# Mutating a nanobody against the UPF0382 membrane protein C1782.12c

Target, the eukaryotic UPF0382 membrane protein C1782.12c: MTIWNVAALTGLLSVGLGAYGSHGLQKRVQDPHLLKSWSTACTYLMFHSLATMAVSLHPVYGKSRWTGPLLITGSCLFSGTIYGLCLLPKGHSLRRILGPLTPIGGLVMLTGWATMLV

Starting binder, a 125-residue nanobody: QVQLVESGGGSVQAGGSLRLSCAASGRTDSIGYMAWFRQAPGKERENVAVIYFSDGDTYYAESVKGRFTISRDNAKNTVYLQMNSLKPEDTAVYYCAAVKDTGFFDYGRDDIDYWGQGTQVTVSS

Predicted starting complex, target first:
């Protein structure tokens, strides 16, 4: 898949998961903090989908082997781990892995943005 | 460290109102958000309301939306839960909770850093 197509897929997922968060998730997850976290995950995923599409069309950064992949990988890691944390039962062993991966995803996104300032 | 003290619990008839208070003391400048939890007999503890200190935004569990209001007195580091139109199913021990601000570490986590001792709320029909 091209980076454009990957960004389109993450945009599609952000819309679908956002709709689920507004209408379906509340029947499964009652914790208001987790529902807010889900919404935040959708927002970051959508913005980085659009950022990656914009990068793919840029005459300089569209050729970068770092910028687009960092933005998309970081946002997928950040938002994907949040979705997992919201859906996993309390005390599930995977939470120990997903929890720390969320801030790592955030740092990867931040790095992607930073590559456009040098 | 942060200490949390709840007050305002008691007994009330269905349809009545109660206001819970949670006074925070200690290193309160590190708090990112505070929340109210409740635990009914034989049930798991559930988060019913949250208030974020950064922007004052509030969010509620569906079971209490429109009836409960969480608010904060910034000057006193006190968080309130106004409970209106109370129902017998609202009967529970209510706990104040606080979570330190850890930035990206906060999303999706349900770990609580500080708990109060709880206050009983009983709603009779």
């Amino acid at each position: 898949m091209t980076i454009w197509n990957v960004a389109a897929l993450t945009g599609l997922l952000s819309v679908g998961l956002g709709a689920y968060g507004s209408h379906g998730l509340q029947k499964r997850v009652q914790d208001p903090h987790l529902l807010k976290s889900w919404s935040t995950a959708c927002t970051y995923l959508m913005f980085h989908s659009l950022a990656t599409m914009a990068v793919s069309l840029h005459p300089v950064y569209g050729k970068s082997r770092w910028t687009g992949p960092l933005l998309i990988t970081g946002s997928c890691l950040f938002s994907g781990t949040i979705y997992g944390l919201c859906l996993l039962p309390k005390g599930h062993s995977l939470r120990r892995i997903l929890g720390p991966l969320t801030p790592i995803g955030g740092l990867v996104m931040l790095t992607g943005w930073a590559t456009m300032l040098v | 460290q942060v200490q949390l003290v709840e007050s305002g619990g008691g007994s009330v008839q269905a349809g009545g109102s109660l206001r819970l208070s949670c006074a925070a003391s200690g290193r309160t400048d590190s708090i990112g958000y505070m929340a109210w939890f409740r635990q009914a007999p034989g049930k798991e503890r559930e988060n019913v309301a949250v208030i974020y200190f950064s922007d004052g935004d509030t969010y509620y569990a569906e079971s209490v939306k429109g009836r409960f209001t969480i608010s904060r007195d910034n000057a006193k580091n006190t968080v309130y839960l106004q409970m209106n139109s109370l129902k017998p199913e609202d009967t529970a021990v209510y706990y104040c909770a606080a979570v330190k601000d850890t930035g990206f570490f906060d999303y999706g986590r349900d770990d609580i850093d500080y708990w109060g001792q709880g206050t009983q709320v009983t709603v009779s029909s």

The site was largely helical. The binder's framework, CDR1 and CDR2 met the target between Asp31 and Lys36, while CDR3 reached target His33, Ser37, Arg95 and a nonpolar patch around Phe78 and Pro103. Numbering runs sequentially along each chain, and residues are the binder's unless assigned to the target.

All structures and binding outcomes were computed, not measured. Each candidate was made from, and compared with, the best design so far, called the reference.

## 1. Ile31Leu/Tyr52Phe

Ile31 in CDR1 had no steady contact. Tyr52 in CDR2 hydrogen-bonded to target His33 and packed against His33 and Lys36. After Ile31Leu/Tyr52Phe, the binder was predicted to bind more loosely.

Leu31 stayed disengaged, and Phe52 kept the packing but not the hydrogen bond. Framework Asn47 also released target Asp31 and Pro32. These losses may have outweighed new salt bridges from Asp55 and Asp57 to target Lys36.

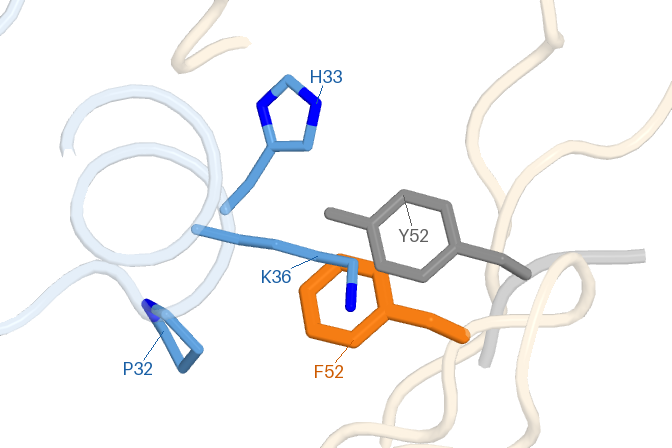
Tyr52Phe, with the old side chain in gray, the new in orange, and target Pro32, His33 and Lys36 in blue. Here and below, any dashes link polar atoms that lie close in one sampled model; the text follows the consensus of the predictions, so the two can differ.

## 2. Tyr59Phe/Phe104Met/Tyr107Trp

Tyr59 in CDR2 rested on target Lys36. In CDR3, Phe104 touched target Phe78, Pro103 and Gly106, and Tyr107 touched target Thr40, Phe78 and Ile82. The variant's modelled complex held less tightly than the reference.

Phe59 and Trp107 preserved their predecessors' contacts, but Met104 left the patch for target Tyr44, and Asp106 lost its backbone hydrogen bond to target His33. Either loss could have contributed.

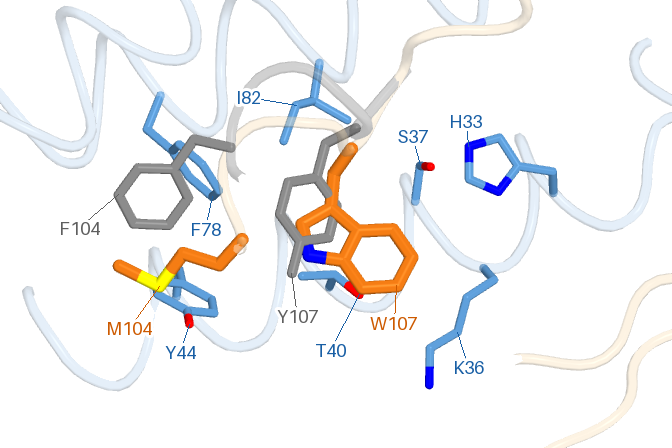
Tyr107Trp and Phe104Met near target Thr40, Tyr44, Phe78 and Ile82.

## 3. Tyr59Trp/Gly108Pro

Tyr59 lay against target Lys36, and the backbone of Gly108 in CDR3 hydrogen-bonded to target Ser37. In the prediction, Tyr59Trp/Gly108Pro performed worse than the reference.

The pose shifted. Trp59 moved to target Asp31, which Asn47 released, and Pro108 packed against target Leu34, Ser37 and Leu85 without the hydrogen bond. Proline's rigid ring and missing amide hydrogen may have suited this loop poorly.

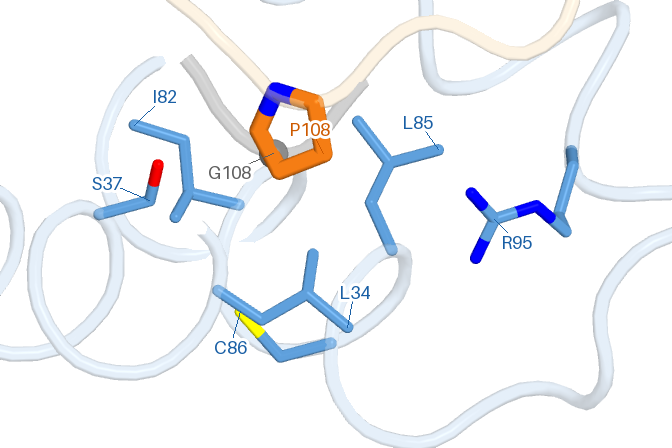
Gly108Pro near target Leu34, Ser37 and Leu85.

## 4. Phe105Ile/Gly108Tyr

Phe105 in CDR3 packed against target Pro103, while Gly108 bonded to target Ser37. After Phe105Ile/Gly108Tyr, predicted binding was far weaker.

No reliable pose emerged, so contacts could not explain the result. A large ring in place of glycine might have crowded the loop.

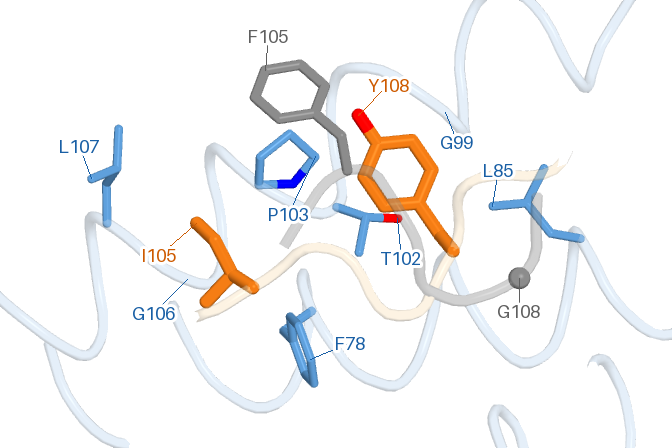
Gly108Tyr and Phe105Ile near target Leu85, Thr102 and Pro103.

## 5. Phe105Tyr/Gly108Tyr

The same contacts, with target Pro103 and Ser37, were at stake, but position 105 stayed aromatic. This complex was computed to be far weaker than the reference.

The pose was again uncertain. Suspicion fell on the shared Tyr108, although it was not tested alone.

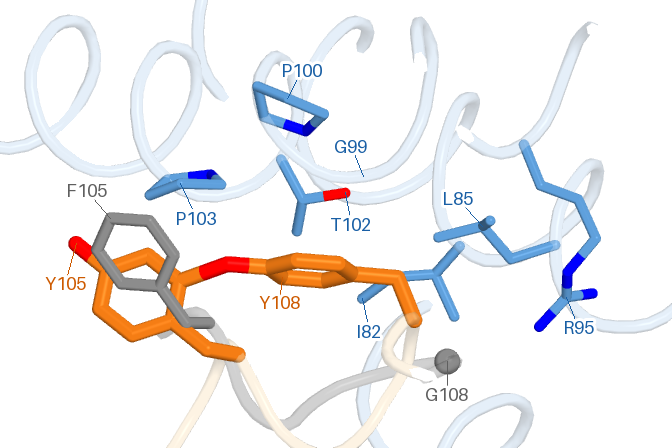
Gly108Tyr and Phe105Tyr near target Leu85, Arg95 and Pro103.

## 6. Tyr59Val

Tyr59 had packed only against target Lys36. Against the target, Tyr59Val was predicted to perform better, and it became the reference.

Val59 touched both target Pro32 and Lys36, while Val50 lost its contact with that proline. Asp57 gained a salt bridge to target Lys36, perhaps because the compact valine left room for the charges to meet.

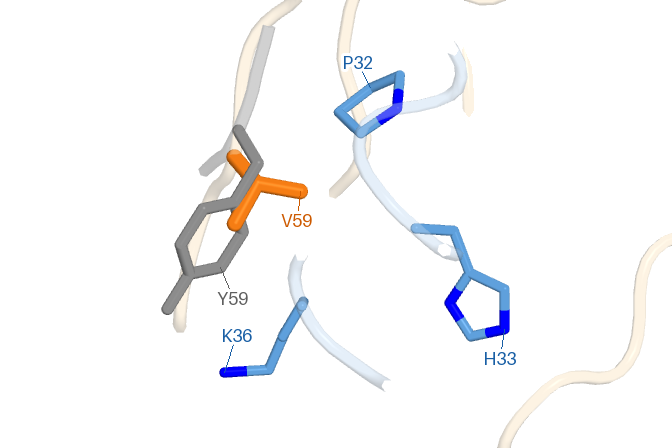
Tyr59Val beside target Pro32, His33 and Lys36.

## 7. Phe104Trp/Phe105Ser/Asp106Tyr

In the new reference, Phe104 had no steady contact, Phe105 rested on target Pro103, and Asp106 only grazed target His33. After these mutations, the binder was expected to bind more tightly, and all three were carried forward.

Trp104 covered target Phe78, Pro103, Gly106 and Leu107, while Ser105 just brushed Pro103. Tyr106 packed against target His33 and made a backbone hydrogen bond to it, as Arg109 lost its own. Filling the nonpolar patch plausibly helped, but no mutation could be credited alone.

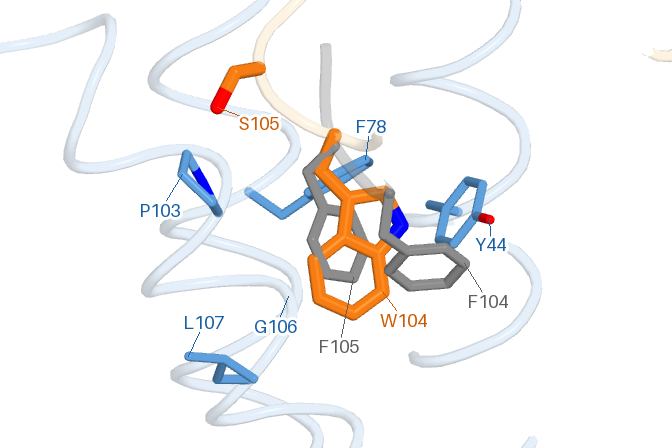
Phe104Trp and Phe105Ser near target Phe78, Pro103, Gly106 and Leu107.

## 8. Val59Met/Gly108Leu

Val59 touched target Pro32 and Lys36, and the Gly108 backbone now bonded to target Ser37 and Arg95. The modelled Val59Met/Gly108Leu complex held far less tightly than the reference.

Met59 kept valine's contacts. Leu108 traded the hydrogen bonds for packing against target Ser37, Phe78 and Ile82, while Tyr107 lost target Phe78 and Tyr106 lost target His33. The leucine seemed to displace its neighbours.

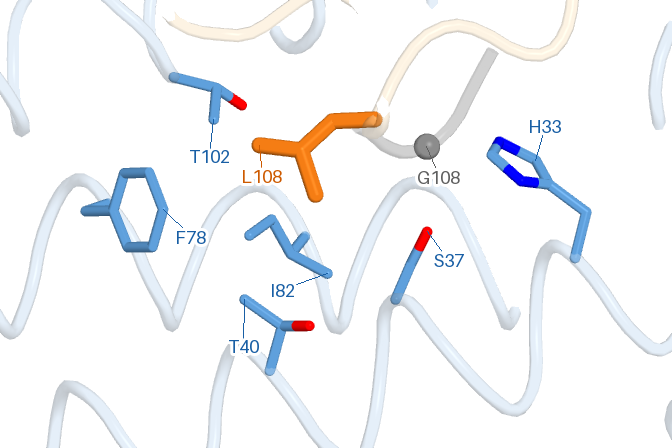
Gly108Leu near target Ser37, Phe78 and Ile82, with the old binder laid onto the new pose.

## 9. Tyr52Ser/Asp110Tyr

Tyr52 hydrogen-bonded to target His33 and packed against His33 and Lys36. Asp110 in CDR3 touched target Lys90 and formed a salt bridge with target Arg95. Tyr52Ser/Asp110Tyr performed far worse in the prediction.

Ser52 made no steady contact, probably being too short. Tyr110 packed against target Leu34, Lys90 and Arg95 but offered no complementary charge. The two losses could not be separated.

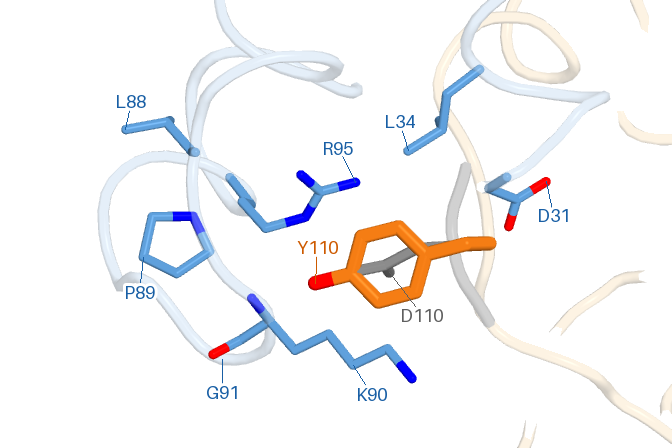
Asp110Tyr near target Leu34, Lys90 and Arg95.

## 10. Trp104His

Trp104 lay across target Phe78, Pro103, Gly106 and Leu107. After Trp104His, the binder was predicted to bind far more loosely.

No dependable pose was found. Histidine, though aromatic, was probably too small and polar for this patch.

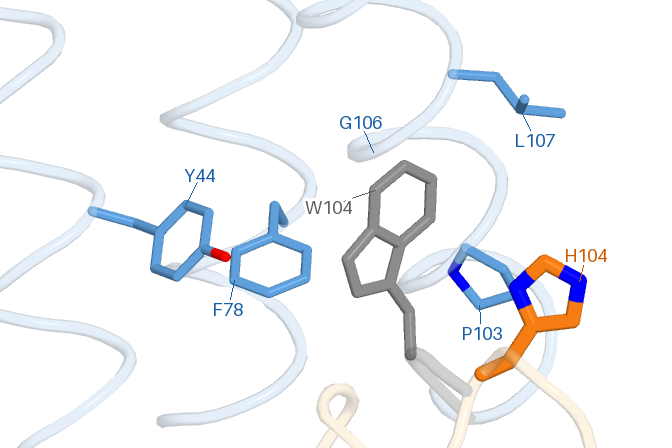
Trp104His, laid onto the earlier pose, near target Phe78, Pro103, Gly106 and Leu107.

## 11. Trp104Gly

This mutation removed the side chain covering that same patch. The resulting complex was computed to be far weaker than the reference.

Its pose was also unresolved. Together with the histidine result, this suggested that position 104 needed a sizeable hydrophobic group.

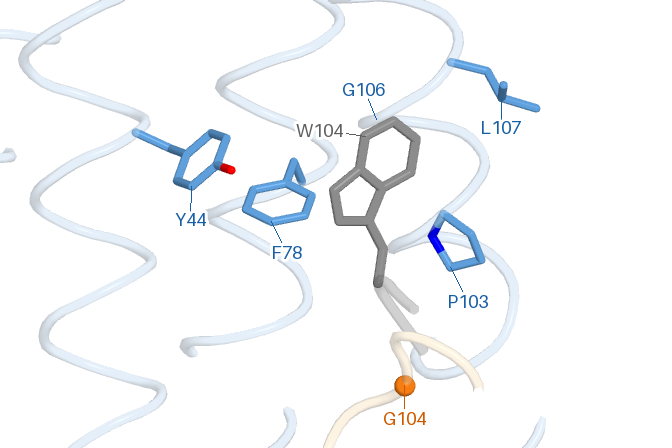
Trp104Gly, laid onto the earlier pose, near target Phe78, Pro103, Gly106 and Leu107.

## 12. Trp104Phe/Tyr106Asn

Trp104 occupied the nonpolar patch, and Tyr106 met target His33 through both packing and a backbone hydrogen bond. Trp104Phe/Tyr106Asn was predicted to outperform the reference and replaced it.

Phe104 retained target Phe78, Pro103 and Gly106 but not Leu107, and Asn106 kept only the backbone bond. The reduced contacts did not explain the gain, though they suggested that neither larger ring was essential.

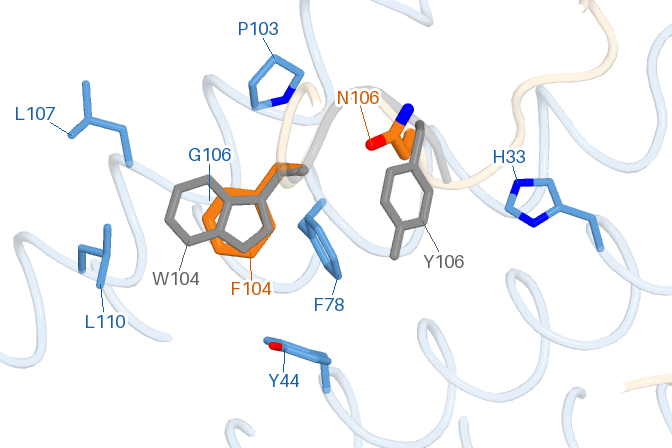
Trp104Phe and Tyr106Asn near target His33, Phe78, Pro103 and Gly106.

## 13. Gly108Tyr/Asp110Glu

Gly108 bonded to target Ser37 and Arg95, and Asp110 paired with that arginine. After Gly108Tyr/Asp110Glu, expected binding was far weaker.

Tyr108 gave up glycine's bonds, packing against target Leu85 and Thr102 and bonding to the backbone of target Gly99. Tyr107 lost target Ile82. Glu110 formed salt bridges with target Lys90 and Arg95 but approached the like-charged target Asp31. Loop rearrangement and repulsion may both have hurt.

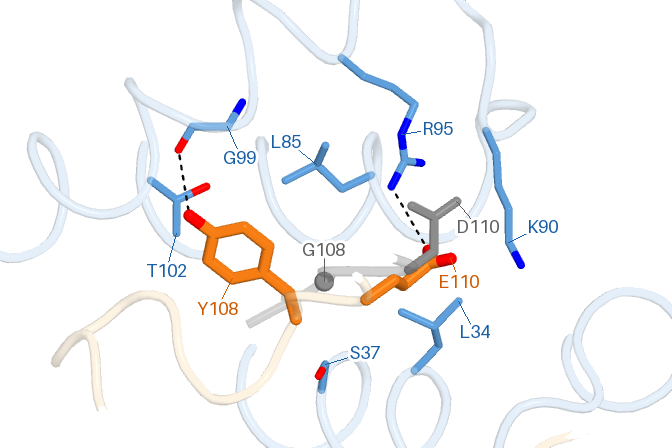
Gly108Tyr and Asp110Glu near target Leu85, Lys90, Arg95, Gly99 and Thr102.

## 14. Ser105Asp

Ser105 made only glancing contact with target Pro103. The Ser105Asp complex was predicted to hold less tightly than the reference.

Asp105 packed against that proline, and Asp110 lost contact with target Lys90. An unpaired charge beside a nonpolar ring probably carried a desolvation cost.

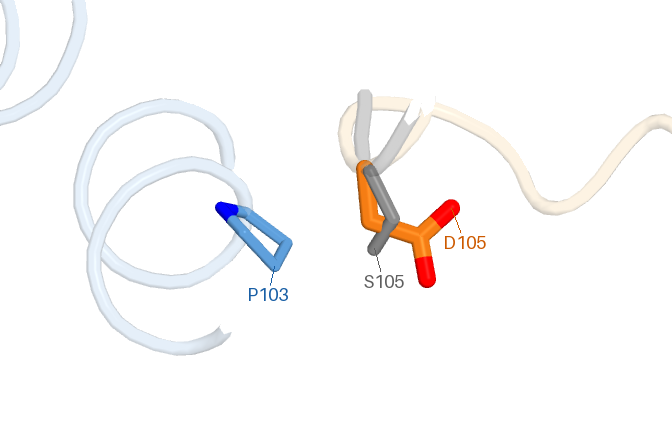
Ser105Asp beside target Pro103.

## 15. Thr102Gly/Arg109Gln

In CDR3, Thr102 had no steady contact, and Arg109 only skimmed target His33 and Leu34. In the prediction, Thr102Gly/Arg109Gln performed far worse than the reference.

No reliable pose was obtained, and such sparse contacts did not account for the drop. Either residue might have supported the loop's shape.

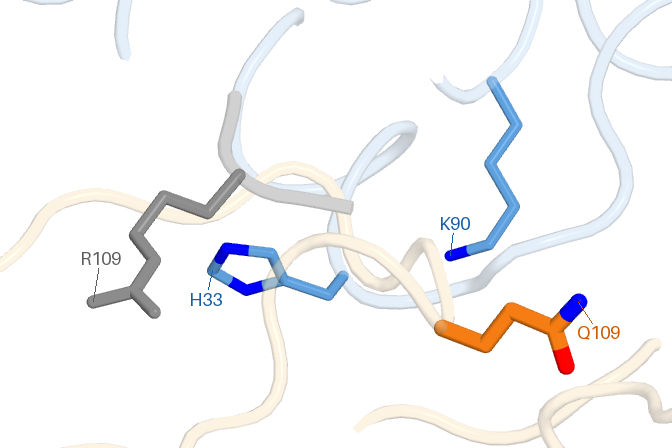
Arg109Gln, laid onto the earlier pose, near target His33 and Lys90.

## The final design and what the predictions favor

Candidate 12 was the best overall, with a confidently modelled interface and far better predicted binding than the start. Its net mutations were Tyr59Val/Phe105Ser/Asp106Asn.

Final sequence: QVQLVESGGGSVQAGGSLRLSCAASGRTDSIGYMAWFRQAPGKERENVAVIYFSDGDTVYAESVKGRFTISRDNAKNTVYLQMNSLKPEDTAVYYCAAVKDTGFSNYGRDDIDYWGQGTQVTVSS

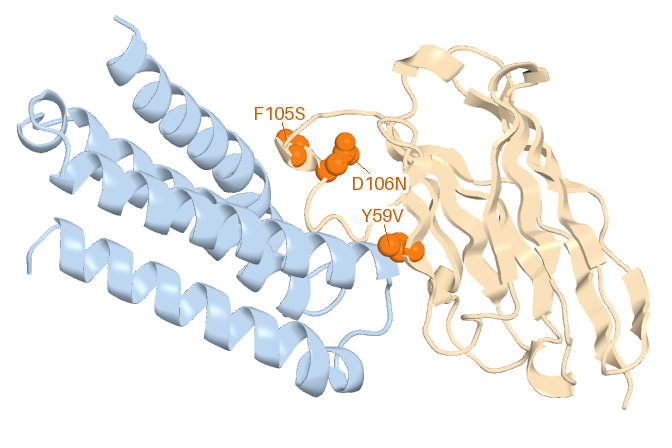
The final complex, with the target in pale blue, the binder in pale orange and the side chains that differ from the start as orange spheres.

The predictions favored a large hydrophobic ring at binder position 104, phenylalanine or tryptophan, over target Phe78 and Pro103, with Tyr107 alongside on target Thr40, Phe78 and Ile82. Compact valine suited position 59, next to the salt bridge from Asp57 to target Lys36. Polar contacts completed the interface: Tyr33, Tyr52 and the Asn106 backbone to target His33, Asn47 to target Asp31, the Gly108 backbone to target Ser37 and Arg95, and Asp110 to that arginine.

The clearest things to avoid were histidine or glycine at 104 and aspartate at 105. Every candidate that replaced Tyr52, Gly108 or Asp110, or changed Thr102 and Arg109, also fared worse, though always with more than one mutation. On that weaker evidence, the predictions favored keeping those residues, especially the glycine at 108.